# Side-chain swaps in a minibinder for a Sharpea PTS IIA protein

The target is the Glc-family PTS system IIA component (TC 4.A.1) from Sharpea.

Target sequence: MFHLFNRKKEDLIVAPFDGEMFSITKVNDPVFAQKMMGDGIALKSTKDKLTVCAPATGQLEVLFNTGHAFGIALESGVKVLVHIGLDTVNAQGDGFKVLNKKQGDFVKALDPIVEVDLVKLSKDYDTTVMVVVTEAAGKQITFKKPMHVALGDSLIQ

Starting binder: QVEASREFADFLLYIASEVEAGRLSPGELEELIARLRRLGRRLGIDMILIRIFARRLRQRLREVMAR

Backbone model:
């Protein structure tokens, strides 16, 4: 059983919030749906207000002050992008609140990153959240099939 | 917005196809990336997506050239 205790967690990618997970190919944006940013999944929440947490442990390599997207570089070289909504850069931060994090910070999976007002955002935007592996670093990363997920559930097989 | 994303995605596919086929030099790729940025700005595309895609294209070109 020694191999079970030596399993590294540096490539674990977990649900950043409670939601319904579905195929990235169903996102209404060809850039994501055709996996041009990498393989990934889509998540949808029914809450009015959403806290989006880090899906992985690593350096918060990208964090926009608008709060609509952030990227984590894992120690292994794997990179994960969380993009909140479609075209939401155009909200210019309206509906987003970055939660005491700065670009360059080290974060652990489940650390809160940004709070989102989904009621406000949904008036003008598709609020689907994409979790995408933008750099696989030679790793085999396979996402689970569509399902309901809770915060912290593994998104990968 | 969907039409704008499709026009952008079509150009991305074109560039990716040219990289995969080994038909681009690094300089030619940089010229196409510059055109992609101009198109993305005109269409209101999120610049983080362009930055990520450009990184992925450059990496793929290095891999193809190493074959």
């Amino acid at each position: 059983m020694f191999h079970l205790f030596n399993r590294k967690k540096e490539d674990l990618i977990v649900a950043p919030f409670d939601g319904e997970m579905f195929s990235i190919t169903k996102v209404n944006d060809p850039v994501f749906a055709q996996k041009m940013m990498g393989d990934g999944i889509a998540l949808k929440s029914t809450k009015d207000k959403l806290t989006v947490c880090a899906p992985a442990t690593g350096q918060l390599e990208v964090l926009f002050n608008t709060g609509h997207a952030f990227g984590i570089a894992l120690e292994s070289g794997v990179k994960v992008l969380v993009h909140i909504g479609l075209d939401t850069v155009n909200a210019q931060g309206d509906g987003f609140k970055v939660l005491n994090k700065k670009q360059g910070d080290f974060v652990k999976a489940l650390d809160p990153i940004v709070e989102v007002d989904l009621v406000k955002l949904s008036k003008d935007y598709d609020t689907t959240v994409m979790v995408v592996v933008t750099e696989a670093a030679g790793k085999q990363i396979t996402f689970k099939k569509p399902m309901h997920v809770a915060l912290g559930d593994s998104l990968i097989q | 917005q969907v039409e704008a994303s499709r026009e952008f995605a079509d150009f991305l596919l074109y560039i990716a196809s040219e990289v995969e086929a080994g038909r681009l030099s690094p300089g030619e790729l940089e010229e196409l990336i510059a055109r992609l940025r101009r198109l993305g700005r005109r269409l209101g595309i999120d610049m983080i997506l362009i930055r990520i895609f450009a990184r992925r294209l450059r990496q793929r070109l290095r891999e193809v050239m190493a074959r």

All structures and binding changes described here were computed, not measured in the lab.

## Helix 1, helix 3 and the loop at position 46

Our model suggested that Leu12→Lys with Asp46→Ser greatly hindered recognition compared with the template, meaning the best design so far (here, the starting binder). Leu12 had rested against target Val31 and Met36, while Asp46 had hydrogen-bonded to target His68 and His83. Lysine probably suited that greasy patch poorly, and serine lacked aspartate's reach and charge, but the variant could not be placed reliably.

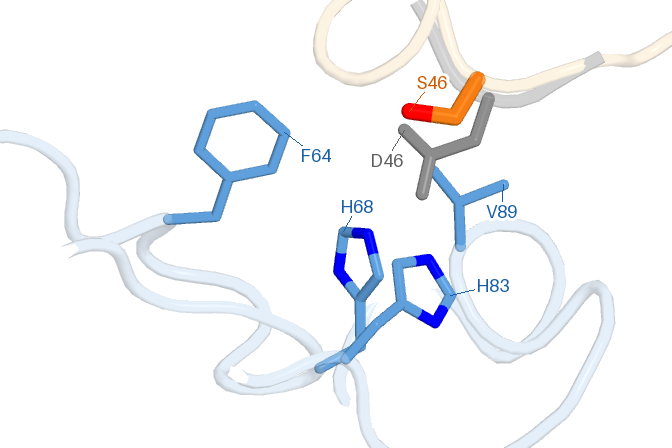
Asp46→Ser laid onto the template's pose near target His68 and His83, with the old side chain gray, the new one orange and target residues blue. These views use one predicted model apiece and draw its polar contacts as dashes; some don't hold up in repeat predictions, and the text doesn't count them.

Compared with the template, the binder carrying Ile48→Met, Leu49→Phe and Arg56→Met showed a large loss of predicted affinity. These helix 3 positions had covered target Phe32, Met37, Val62 and Phe64, and Arg56 had hydrogen-bonded to the target's Met36 backbone, which methionine's side chain cannot do. No dependable pose emerged.

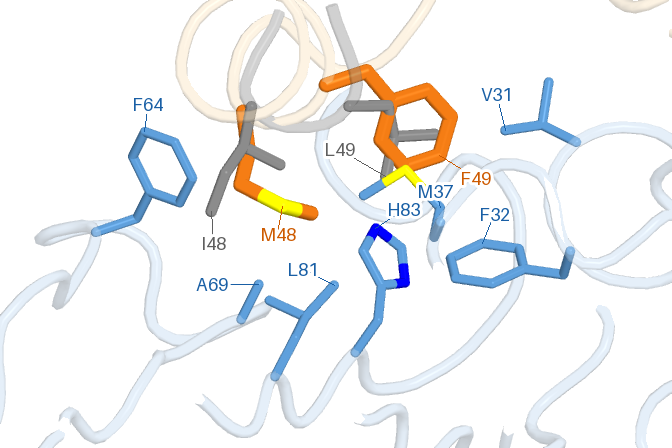
Leu49→Phe and Ile48→Met near target Phe32, Met37 and Phe64.

Following Gln1→Ser, Ala9→Phe and Ile52→Val, the target was expected to be bound far worse than by the template. Ala9 had sat against target Pro30, and Ile52 against target Met37 and Thr134. Crowding at the first site or a gap at the second was plausible, though the new arrangement was uncertain.

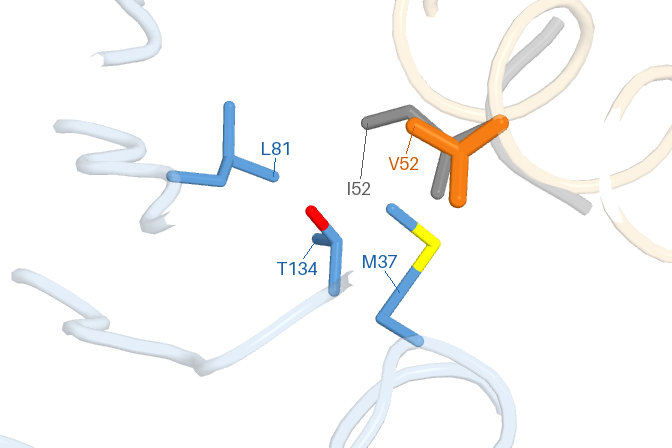
Ile52→Val near target Met37, Leu81 and Thr134.

The form with Ala9→Leu and Gln59→Met performed far worse than the template in the predictions. Gln59 had made no lasting contact, so suspicion fell on leucine's bulk beside target Pro30, although there was no trustworthy pose to check.

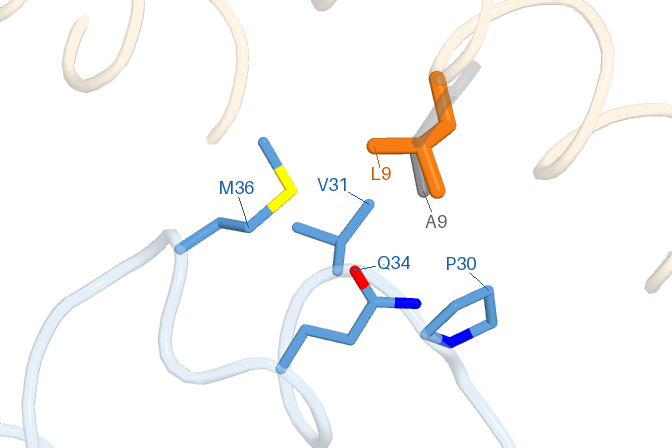
Ala9→Leu near target Pro30, Val31 and Met36.

For the variant with Arg6→Gln and Asp46→His, predicted affinity was higher, and it became the template. The binder shifted: His46 lay against target Phe64, giving up aspartate's hydrogen bonds, and position 6 lost its faint touch on target Pro30. Binder Leu49 reached target Phe64 and binder Phe53 reached target Val31, so new packing may have compensated.

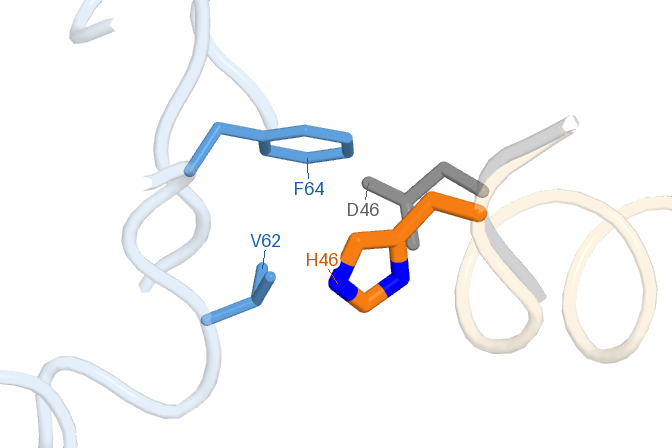
Asp46→His near target Val62 and Phe64, with the old binder laid onto the new pose.

## Around target Met36, Met37 and Thr134

With Leu13→Arg, Ile48→Val and Leu57→Phe, modelled binding went sharply downward. In a shifted pose, Arg13 hydrogen-bonded to target Gln34 but lost leucine's packing against target Pro30 and Val31. Val48 no longer reached target Val62, and Phe57 left target Met36. New polar contacts apparently did not repay the lost hydrophobic ones.

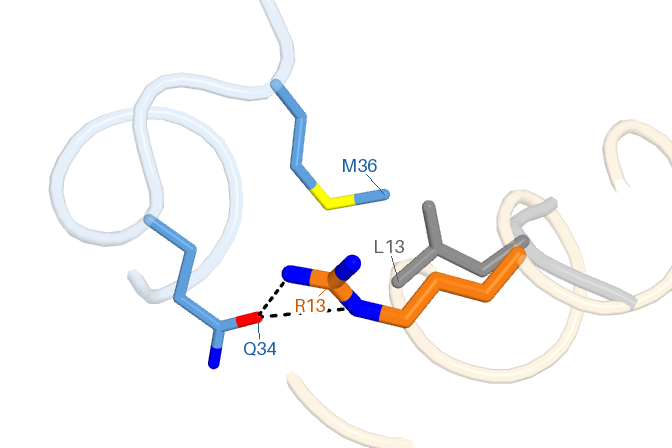
Leu13→Arg near target Gln34 and Met36, with the old binder laid onto the new pose.

The model suggested that Glu3→Met, Arg56→Ala and Leu57→Ala severely hindered recognition. In the template, Glu3 had been the partner of target His68 and His83, Arg56 had bonded to the target backbone at Lys35 and Met36, and Leu57 had leaned on that methionine. The new side chains could form none of those hydrogen bonds, and no convincing pose was found.

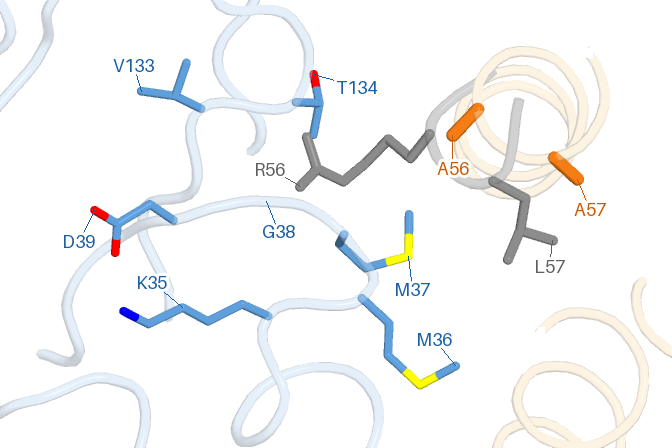
Arg56→Ala and Leu57→Ala near target Lys35, Met36 and Met37.

Relative to the template, the binder carrying Ala4→His and Arg55→Lys lost predicted affinity. Position 4 only grazed the target either way. Lys55 kept the salt bridge to target Glu135 but dropped the hydrogen bond to the target's Thr134 backbone, suggesting that arginine's branched tip offered more than charge.

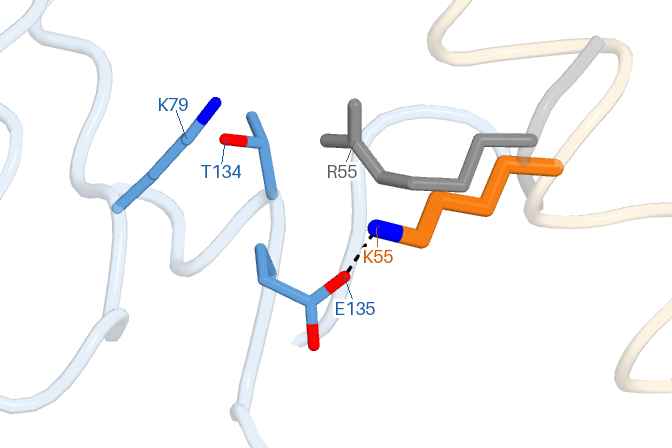
Arg55→Lys near target Lys79, Thr134 and Glu135.

After Phe8→Val and Leu13→Ser, the target was predicted to be held far more weakly. Phe8 had lacked a stable contact, whereas Leu13 had touched target Pro30, Val31, Gln34 and Met36. A small polar serine may have left that patch uncovered, but the variant's placement was unresolved.

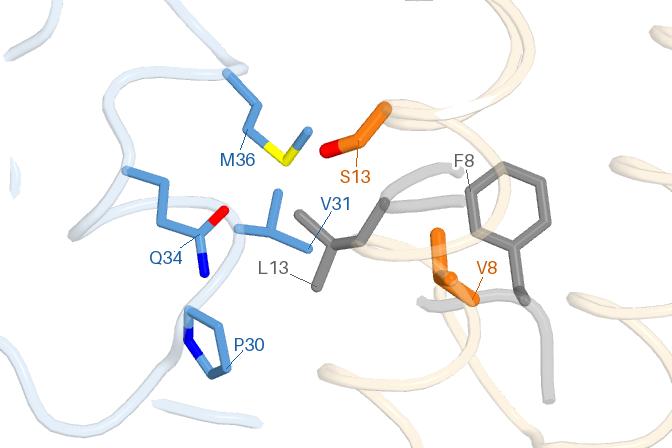
Leu13→Ser and Phe8→Val near target Pro30, Val31, Gln34 and Met36.

The form with Gln1→Ser, Leu49→Ile and Phe53→Leu outperformed the template in the model and replaced it. Ile49 touched target Met37 as well as Phe64, Leu53 stayed on target Met36 and Met37, and the Ser1 backbone added a hydrogen bond to target Asp29. The aliphatic pair may have fitted the methionines better, though no swap was tested alone.

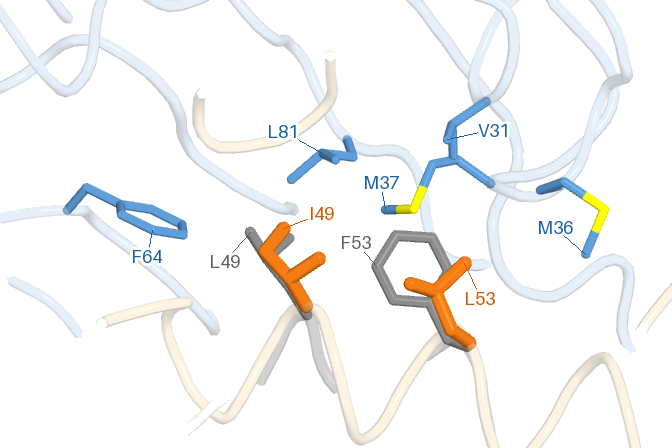
Phe53→Leu and Leu49→Ile near target Met36, Met37 and Phe64.

## The target's histidines and the binder's N-terminal end

Predicted affinity was higher for the variant with Phe8→Val and His46→Asp, and both swaps entered the template. The pose moved, with Asp46 again hydrogen-bonding to target His68 and His83. Val8 met target Val31, and binder Ser5 bonded to target Asp29 and the Val31 backbone. Since losing and regaining Asp46 had each accompanied a gain, its value probably depended on the surrounding sequence.

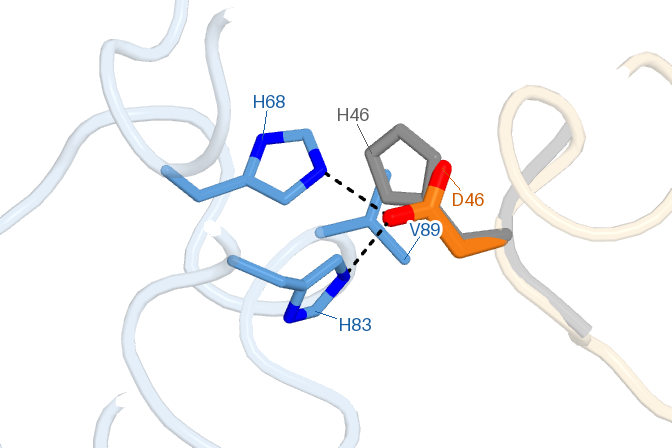
His46→Asp near target His68, His83 and Val89, with the old binder laid onto the new pose.

Computed binding fell steeply with Val2→His, Arg51→Lys and Leu53→His. His53 hydrogen-bonded to the target's Met36 backbone but lost leucine's contacts with target Val31 and Met37. His2 added packing against target Pro30, and position 51 lost only glancing contacts, so a polar ring in the hydrophobic center was the likeliest cause.

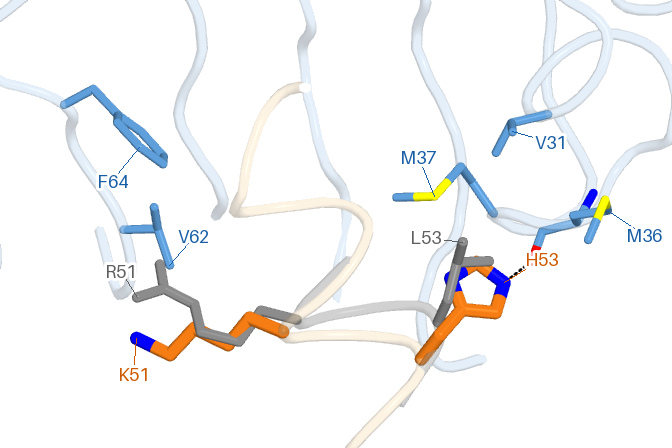
Leu53→His and Arg51→Lys with target Val31, Met36, Met37 and Phe64.

Our model indicated that Gln6→Ser with Ala9→Lys strongly hindered recognition. Ser6 let go of target Pro30, while Lys9 left target Met36 and formed salt bridges with target Asp29 and Asp87. Binder Ser5 and Ser1 lost their hydrogen bonds to those same aspartates, as though lysine had displaced them.

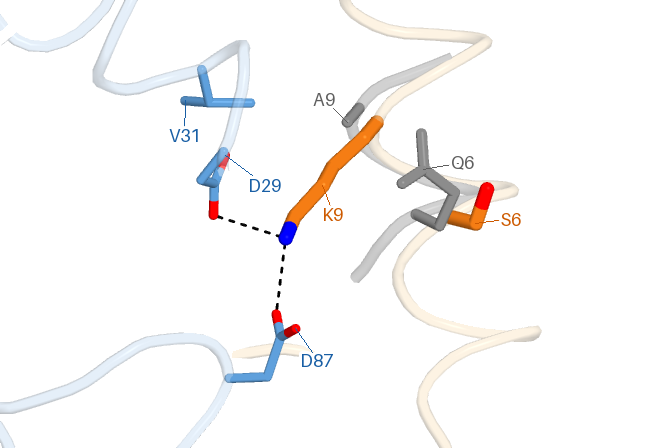
Ala9→Lys and Gln6→Ser near target Asp29, Val31 and Asp87, with the old binder laid onto the new pose.

The binder carrying Glu7→Arg and Ala21→Arg showed essentially no change in predicted affinity, and the template was kept. Neither helix 1 position engaged the target consistently before or after, which probably explains why the added charge was tolerated.

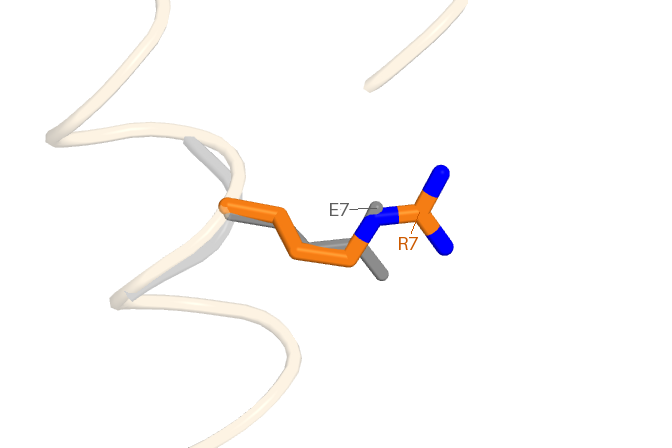
Glu7→Arg, with no target residue close enough to be drawn.

Following Val2→Ser, Ser5→Ala and Arg41→Glu, the target was expected to be bound less well than by the template. Ser2 lost valine's packing against target Asn28, and Ala5 lacked the hydroxyl for bonding to target Asp29 and the Val31 backbone. Position 41 stayed off the interface, pointing to the N-terminal swaps.

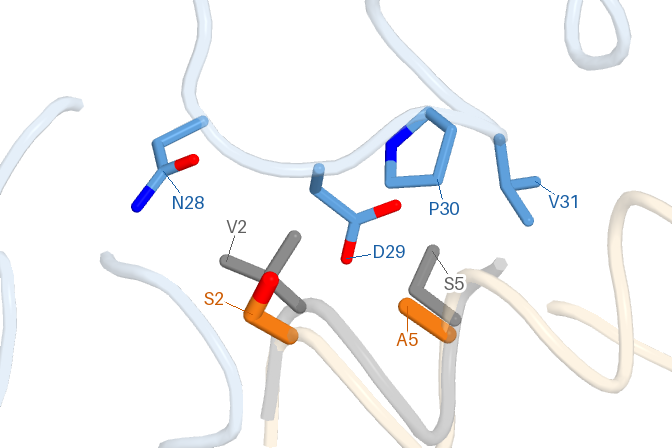
Ser5→Ala and Val2→Ser near target Asn28, Asp29 and Val31.

## From target Pro30 across to Phe64

Against the target, the form with Gln6→Arg, Leu12→Phe and Leu13→Ser was predicted to perform better, and it became the template. Arg6 still lay on target Pro30 and Phe12 on target Met36, which Ser13 merely brushed. These contacts did not explain the gain. Leu13→Ser had earlier been part of a large loss, in a different pose and without Phe12 beside it.

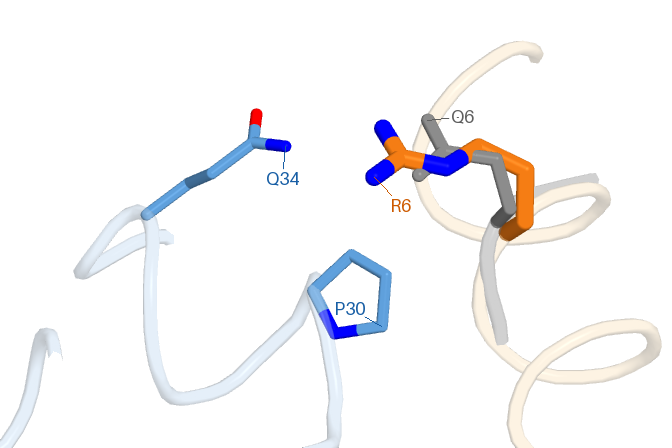
Gln6→Arg near target Pro30 and Gln34.

For the variant with Val2→Asn, Asp46→Leu and Arg55→Gln, computed affinity was far lower than the template's. Asn2 hydrogen-bonded to target Asn28. Leu46 nestled against target Phe64, His68 and Val89 but could not hydrogen-bond to the histidines, and Gln55 lost arginine's bonds to target Thr134. Either polar loss could have mattered.

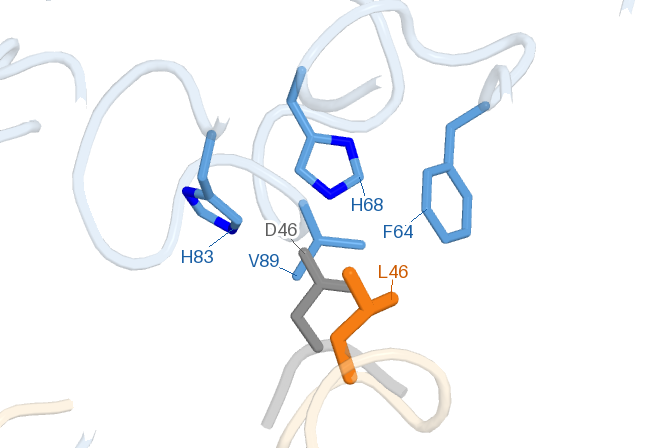
Asp46→Leu near target Phe64, His68, His83 and Val89.

Ser1→Tyr, Asp46→Leu and Ile48→Met sent predicted binding sharply downward. Tyr1 lost the backbone hydrogen bond to target Asp87, Met48 lost target Val62, and Leu46 again made no bonds to the histidines. Two large losses involving Leu46 suggested that a purely hydrophobic side chain suited this spot poorly, though neither isolated it.

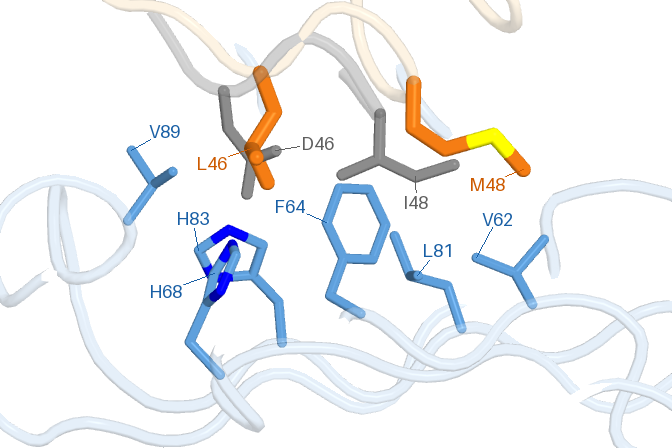
Asp46→Leu and Ile48→Met near target Val62, Phe64, His68 and His83.

## The whole interface

The best design overall was the template formed by Gln6→Arg, Leu12→Phe and Leu13→Ser, and it was predicted to bind far better than the start. With positions 6 and 46 back at their original residues, its net swaps were Gln1→Ser, Phe8→Val, Leu12→Phe, Leu13→Ser, Leu49→Ile and Phe53→Leu.

Final binder: SVEASREVADFFSYIASEVEAGRLSPGELEELIARLRRLGRRLGIDMIIIRILARRLRQRLREVMAR

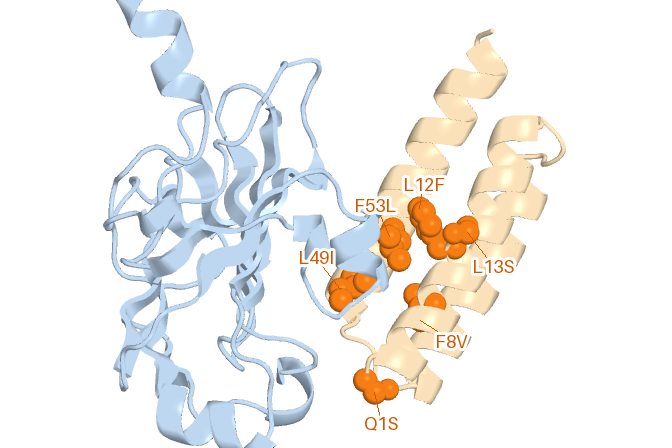
The final complex, with the target pale blue, the binder pale orange and side chains that differ from the start as orange spheres.

The predictions favored an aliphatic face on binder helix 3, with Ile48, Ile49, Ile52 and Leu53 covering the target's hydrophobic surface around Met36, Met37 and Phe64. Around it, they favored hydrogen-bonding side chains: Asp46 for target His68 and His83 in the final pose, and arginines at 55 and 56 for the target backbone at Thr134 and Met36. Toward the binder's N-terminus, the preferred set was Ser1 and Ser5 by target Asp87 and Asp29, a small alanine at 9, and a hydrophobic residue at 12 against target Met36.

The changes to avoid, judging from predictions in which swaps always came in groups, were bulk at binder position 9, lysine at 12, leucine at 46, methionine or valine at 48, histidine at 53, and replacing the arginine at either 55 or 56.